Client: My target is an antibiotic biosynthesis monooxygenase from Nostoc: MSSKPITVLVSVRTKPGMEEAYKKELMNVLKHVFAEPNLLNFKVNQNPHDPTRFMFYETWADKNDFETAQLNRPYRKPYLKRTKNLLAEPSQWTIWETILSLKTN

My starting antibody Fv is: VH: EVQLLESGGGLVQPGGSLRLSCAASGFDFSRSLLSWVRQAPGKGLEWVSAIWINFGVAYYADSVKGRFTISRDNSKNTLYLQMNSLRAEDTAVYYCAKVDIKIQAIAFWGQGTLVTVSS VL: DIQMTQSPSSLSASVGDRVTITCRASQSVSDYLNWYQQKPGKAPKLLIYAANKLQSGVPSRFSGSGSGTDFTLTISSLQPEDFATYYCQQDLYSPLTFGQGTKVEIK

Predicted structure:
């Protein structure tokens, strides 16, 4: 079986006015996430027309590791606790497999 | 190699202000998480402040919130700490420090600059 | 804030001795625990990260162990250059907090 990278899309929506408080907690947890050996890429996006909405574009080397180890890292607990009241709804994520990639530069 | 060189320390009276500088080289400054850590004479280490340079997101210890401001100048690869309303308990050696993201630890330190707050 | 408590506050030892320093966190920090060495007039130097991983360039006589709330730094055979103050530091919770230090002196 080939070990293909996965793409994870995470959708986050803050309560109105909580965007900056959320960014602060996000960057605090990302210190740990950026050290993960199976992380290949991580982008934080904010909707320019609705600043309460964020989307993370993540690429991970191993789906099973992501679903079992990464989501259970101890450093995620303080983040989840501190952001619980900053979010309008629970964050959601979906997993994708890349079937075509083109680099033209 | 990573180099961090602090400057701007000195003697100041209570209520005064001082700005510390940290000249950085040998790494991608803009993509860094940099910190100030202080040590009062004969005492232990105390984390003071940190900033994600490119993002500009800053963190402060409760003991300095509202009085100290961490900032940077990307064009000069320089980190700053503006210290206002200084108190005697702010007397310390102030270290500029860099987190090594791969190991999640402060791994690089400057030699420090002494700030003395005394009448 | 997570309080980090080191024991002992100081100790005297001879070259060649096995030295053990302990660090206790006020709540679990998992393995997000670092150890630093500091000599008088010098900046701290990272020895151990992630509780038990040796930083590049650090001699193998240094080792770390523990997880959760209880951690140990061990120097297997003390050398003249190891007389210094040692600090533990947790990096799971903001703010980052250090232990009060353990001074290792010549007997």

Where do they meet?

Consultant: At a mostly helical site. The heavy chain covers target residues from K24 to A35, while the light chain reaches target K31, H32, P74, Y75 and P78. Numbering is sequential along each chain. All structures and binding outcomes here are computed predictions, not experimental measurements.

Client: What does heavy-chain W52S do?

Consultant: This CDR-H2 tryptophan lies against target M27, K31 and F34 and hydrogen-bonds to the M27 backbone. With serine, predicted affinity falls sharply. The mutant has no reliable pose, probably because serine cannot replace the ring's broad surface.

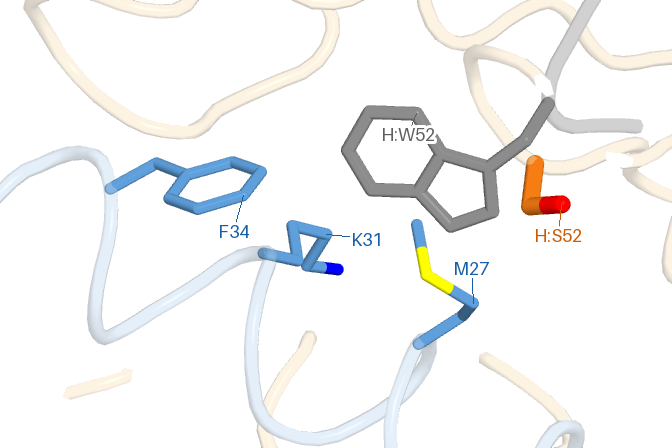
Heavy-chain W52S is overlaid on the earlier pose, with the old side chain gray, the new one orange, and target M27, K31 and F34 blue. In every panel, a dashed line is a polar contact in that particular model; the text goes by what most predictions agree on, which may be fewer bonds.

Client: And heavy-chain W52F with Q104T?

Consultant: Alongside that tryptophan, this changes a CDR-H3 glutamine that hydrogen-bonds to target H32 and touches A35. The predicted loss is large, and the binding position becomes uncertain. Phenylalanine lacks the indole NH and threonine has less reach, so either could be responsible.

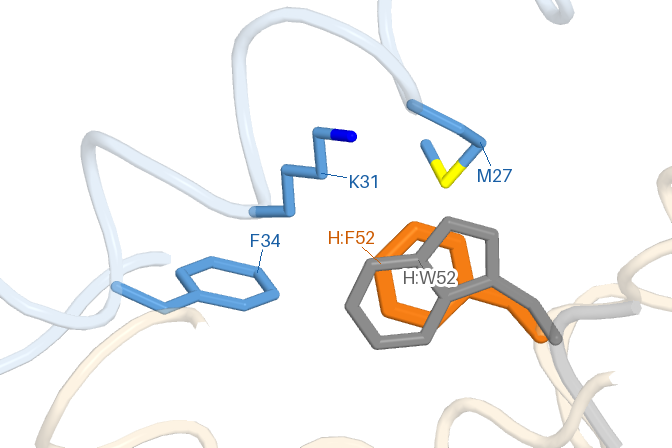
Heavy-chain W52F is shown with target M27, K31 and F34.

Client: What about heavy-chain F55L?

Consultant: The phenylalanine, in CDR-H2, rests on target M27. Predicted affinity rises, making this the best design so far. Leucine touches the same methionine, so the contacts alone do not explain the gain. Each mutant builds on the best design so far, and only gains are kept.

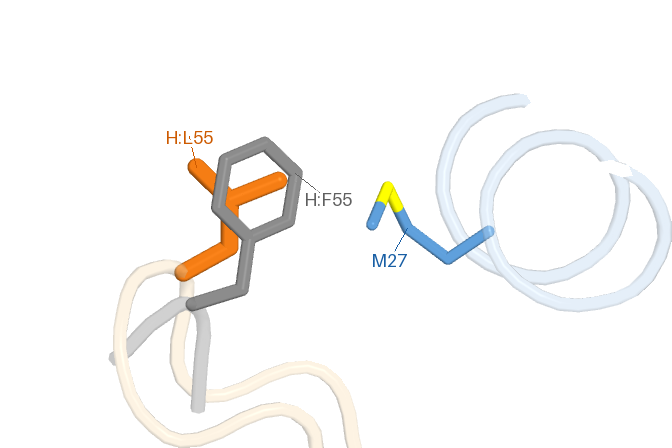
Heavy-chain F55L is shown beside target M27.

Client: How does light-chain S30K fare?

Consultant: This CDR-L1 serine sits against target P74. Lysine brings a large predicted loss. No dependable pose emerges; a long, positive side chain may be crowded here, or repelled by target R73 and K77.

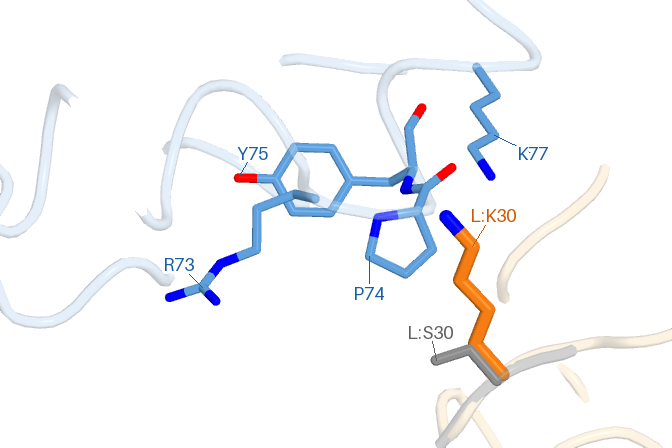
Light-chain S30K is overlaid on the earlier pose near target R73, P74, Y75 and K77.

Client: What happens with heavy-chain Y59F?

Consultant: The CDR-H2 tyrosine contacts target K24 and N28 and hydrogen-bonds to their backbone. Predicted affinity falls steeply. Phenylalanine lies against target K24 and M27 without those bonds, suggesting that the hydroxyl helps anchor this design.

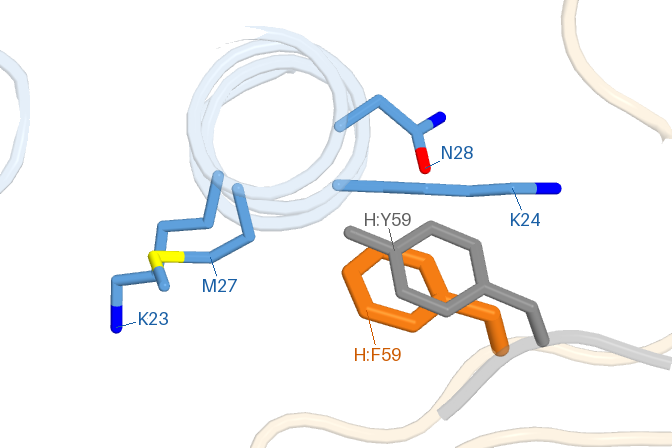
Heavy-chain Y59F appears with target K23, K24, M27 and N28.

Client: Suppose heavy-chain L33D comes with light-chain L92A?

Consultant: The CDR-H1 leucine touches target K31, and the CDR-L3 leucine covers target P74 and Y75. Together the substitutions give a large predicted loss, with no trustworthy placement. Aspartate might seem suited to lysine, but both changes remove nonpolar surface, and either could do the damage.

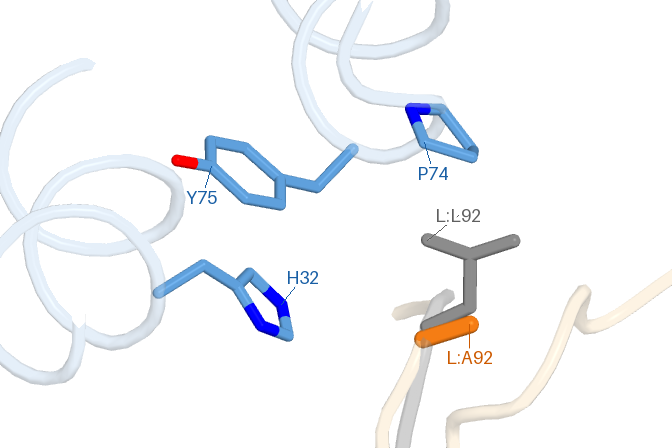
Light-chain L92A is overlaid on the earlier pose beside target H32, P74 and Y75.

Client: And light-chain Y32D?

Consultant: That CDR-L1 ring nestles against target H32, P74 and Y75. Predicted affinity falls a long way, and the pose is unresolved. A small, charged side chain is probably a poor partner for this cluster of rings.

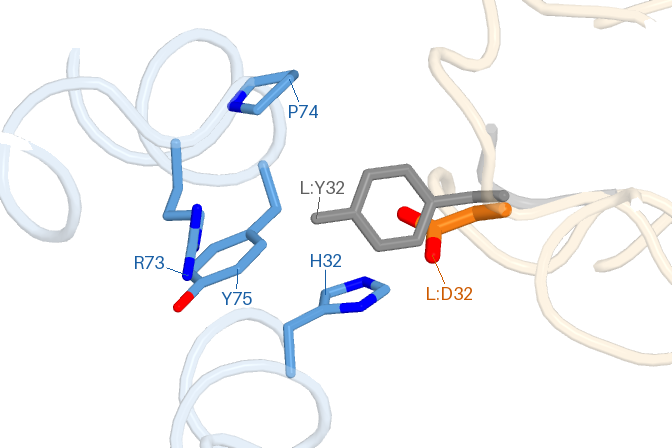
Light-chain Y32D is overlaid on the earlier pose with target H32, R73, P74 and Y75.

Client: What about heavy-chain Q104Y with light-chain L96W?

Consultant: The glutamine bonds to target H32 and touches A35, while the CDR-L3 leucine only grazes target K31. The result is a large predicted loss. The antibody cannot be placed reliably; added bulk or loss of the glutamine's bond could explain it, but the substitutions cannot be separated.

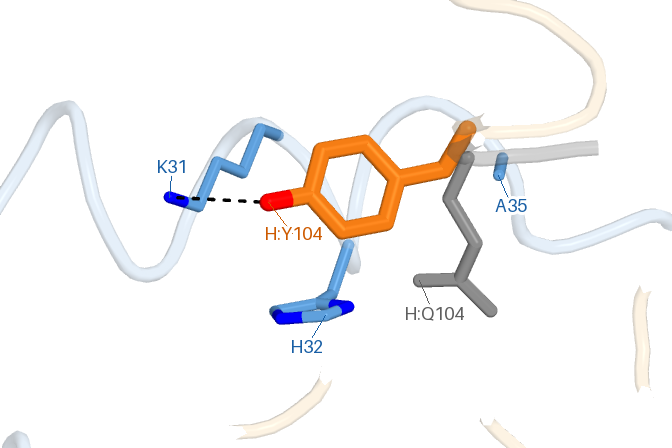
Heavy-chain Q104Y is shown with target K31, H32 and A35.

Client: What does light-chain Y93D do?

Consultant: This CDR-L3 tyrosine leans on target P78. Aspartate gives a predicted gain and is carried forward. It still touches P78, and adds a salt bridge to target R82 and a hydrogen bond to target N28. Light-chain L92 also gains a backbone hydrogen bond to target H32. Pairing with the arginine's positive charge is a likely contributor.

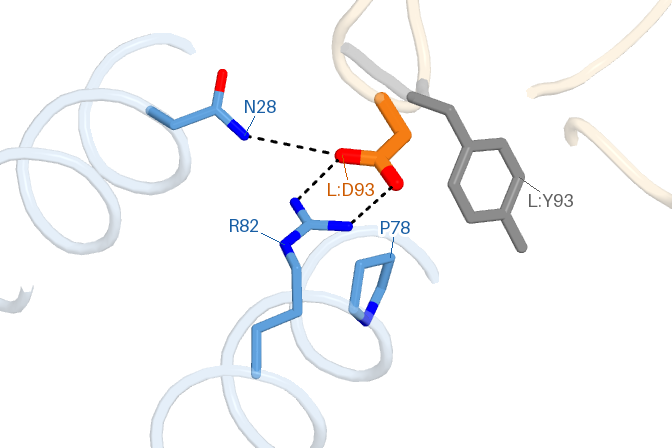
Light-chain Y93D appears with target N28, P78 and R82.

Client: How about heavy-chain W52F with K102W?

Consultant: The tryptophan still spans target M27, K31 and F34, whereas the CDR-H3 lysine just brushes target A35. Predicted affinity falls heavily, leaving no convincing pose. Every mutant replacing heavy-chain W52 fares badly, which points toward that position, although W52F is never seen alone.

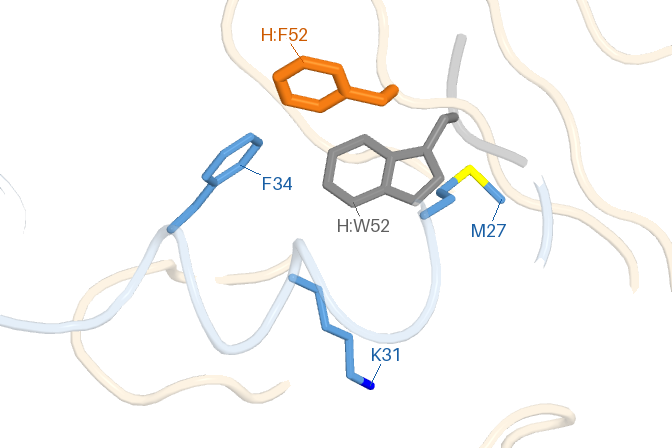
Heavy-chain W52F is drawn against target M27, K31 and F34.

Client: And heavy-chain L55E with light-chain L92M?

Consultant: The heavy-chain leucine touches target M27. The light-chain one covers target P74 and Y75, with a backbone hydrogen bond to H32. This mutant shows a predicted loss. The new residues keep those contacts, but light-chain D93 loses its bond to target N28. That may matter, as may placing a charge beside methionine; neither substitution is isolated.

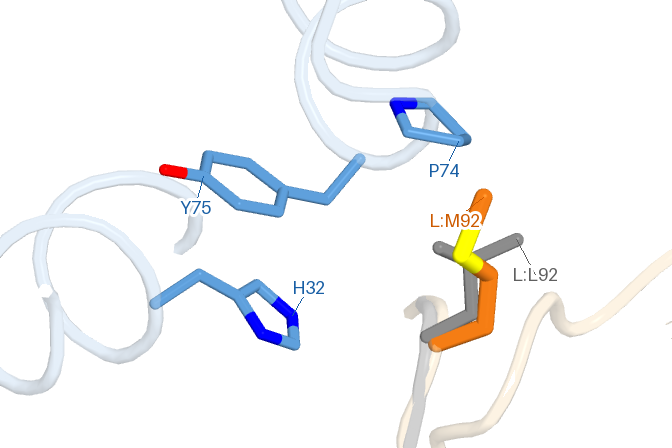
Light-chain L92M is shown with target H32, P74 and Y75.

Client: What comes of heavy-chain V99A with I101L?

Consultant: In CDR-H3, the valine skims target K31 and the isoleucine rests on target F34. Predicted affinity is essentially unchanged, so neither substitution is kept. Alanine makes no consistent contact, and leucine only lightly meets target F34 and A35. These positions seem to tolerate modest nonpolar changes, at least together.

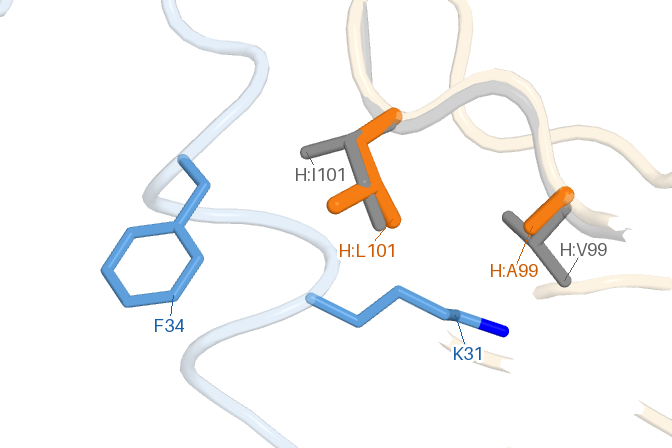
Heavy-chain I101L and V99A appear with target K31 and F34.

Client: What about heavy-chain A58G?

Consultant: This CDR-H2 alanine has only marginal contact with target K24. The predicted loss is large. Glycine keeps that faint contact, but neighbouring heavy-chain Y59 loses its packing against target K24 and its bonds to the K24 and N28 backbone. Glycine's flexibility may unsettle the segment holding the tyrosine.

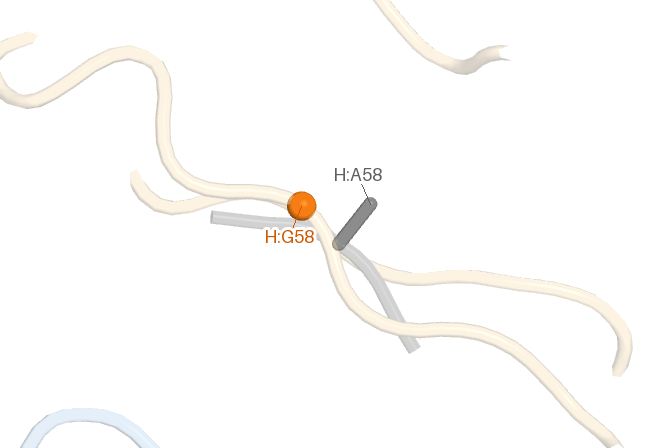
Heavy-chain A58G is shown with no target residue close enough to draw.

Client: How do light-chain S94T and L96Y fare together?

Consultant: Both are in CDR-L3, where the serine hardly reaches target N28 and the leucine grazes target K31. Predicted affinity rises, and both join the best design so far. Threonine now presses against N28, while tyrosine hydrogen-bonds to N28 and lies against it and K31. Heavy-chain Q104 and light-chain D91 gain backbone hydrogen bonds to target K31. The pair probably fills underused space, though neither earns the credit alone.

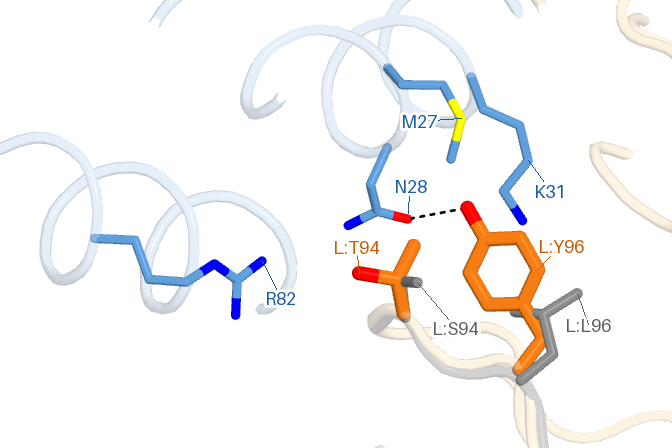
Light-chain L96Y and S94T appear with target M27, N28, K31 and R82.

Client: And heavy-chain L33V?

Consultant: The leucine now contacts target M27 and K31. Predicted affinity falls sharply. Valine has no persistent target contact, and heavy-chain V57 loses touch with target K23. Being nonpolar is apparently insufficient here without leucine's reach.

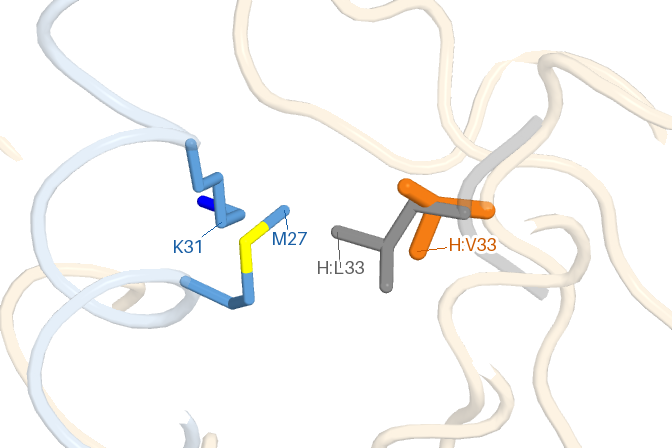
Heavy-chain L33V is shown with target M27 and K31.

Client: What does heavy-chain V57T do?

Consultant: This CDR-H2 valine lies along target K23 and K24. There is a predicted loss. Threonine touches target K24 and M27 instead; it is similar in shape, but its hydroxyl may suit the lysines' hydrocarbon stems less well than a methyl does.

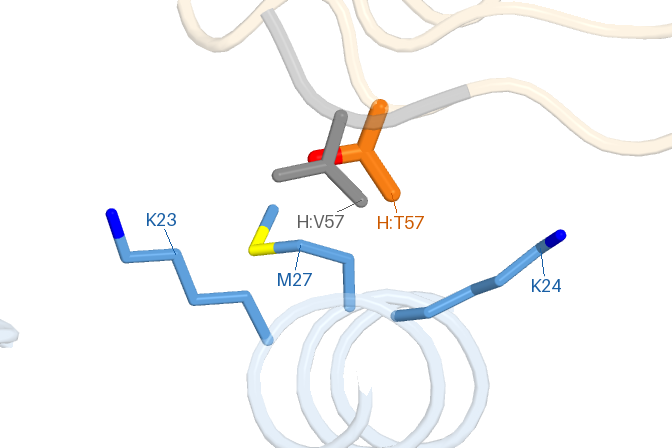
Heavy-chain V57T appears with target K23, K24 and M27.

Client: Which design is best overall?

Consultant: The one carrying heavy-chain F55L and light-chain Y93D, S94T and L96Y. Its predicted gain over the start is large, with moderate confidence in the modelled interface. Its sequence is: VH: EVQLLESGGGLVQPGGSLRLSCAASGFDFSRSLLSWVRQAPGKGLEWVSAIWINLGVAYYADSVKGRFTISRDNSKNTLYLQMNSLRAEDTAVYYCAKVDIKIQAIAFWGQGTLVTVSS VL: DIQMTQSPSSLSASVGDRVTITCRASQSVSDYLNWYQQKPGKAPKLLIYAANKLQSGVPSRFSGSGSGTDFTLTISSLQPEDFATYYCQQDLDTPYTFGQGTKVEIK

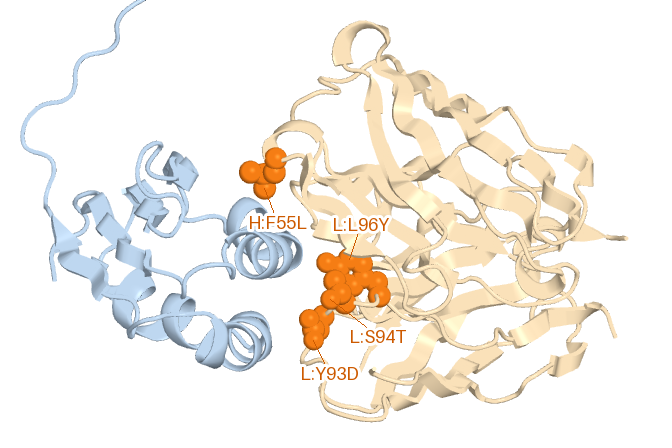
The whole final complex shows the target in pale blue, the binder in pale orange, and side chains changed from the start as orange spheres.

Client: So what does this target want from a binder?

Consultant: The predictions favor broad nonpolar cover over target M27, K31 and F34, supplied by heavy-chain W52 and L33, with heavy-chain V57 alongside. Leucine is preferred to phenylalanine at heavy-chain 55, although it is not a main contact in the final complex. Heavy-chain A58 and Y59 look worth keeping, even though the tyrosine ends up against target M27 without its earlier hydrogen bonds.

Around target P74 and Y75, they favor small light-chain S30, aromatic Y32 and nonpolar L92. Polar target residues take matched partners: acidic light-chain D91 for K31, acidic light-chain D93 for R82, heavy-chain Q104 for H32, and the light-chain T94 and Y96 pair for N28.

They argue against shrinking heavy-chain W52 or L33, glycine at heavy-chain 58, threonine at heavy-chain 57, lysine at light-chain 30 and aspartate at light-chain 32. Added charge looks most useful where it meets an opposite charge and preserves the existing packing.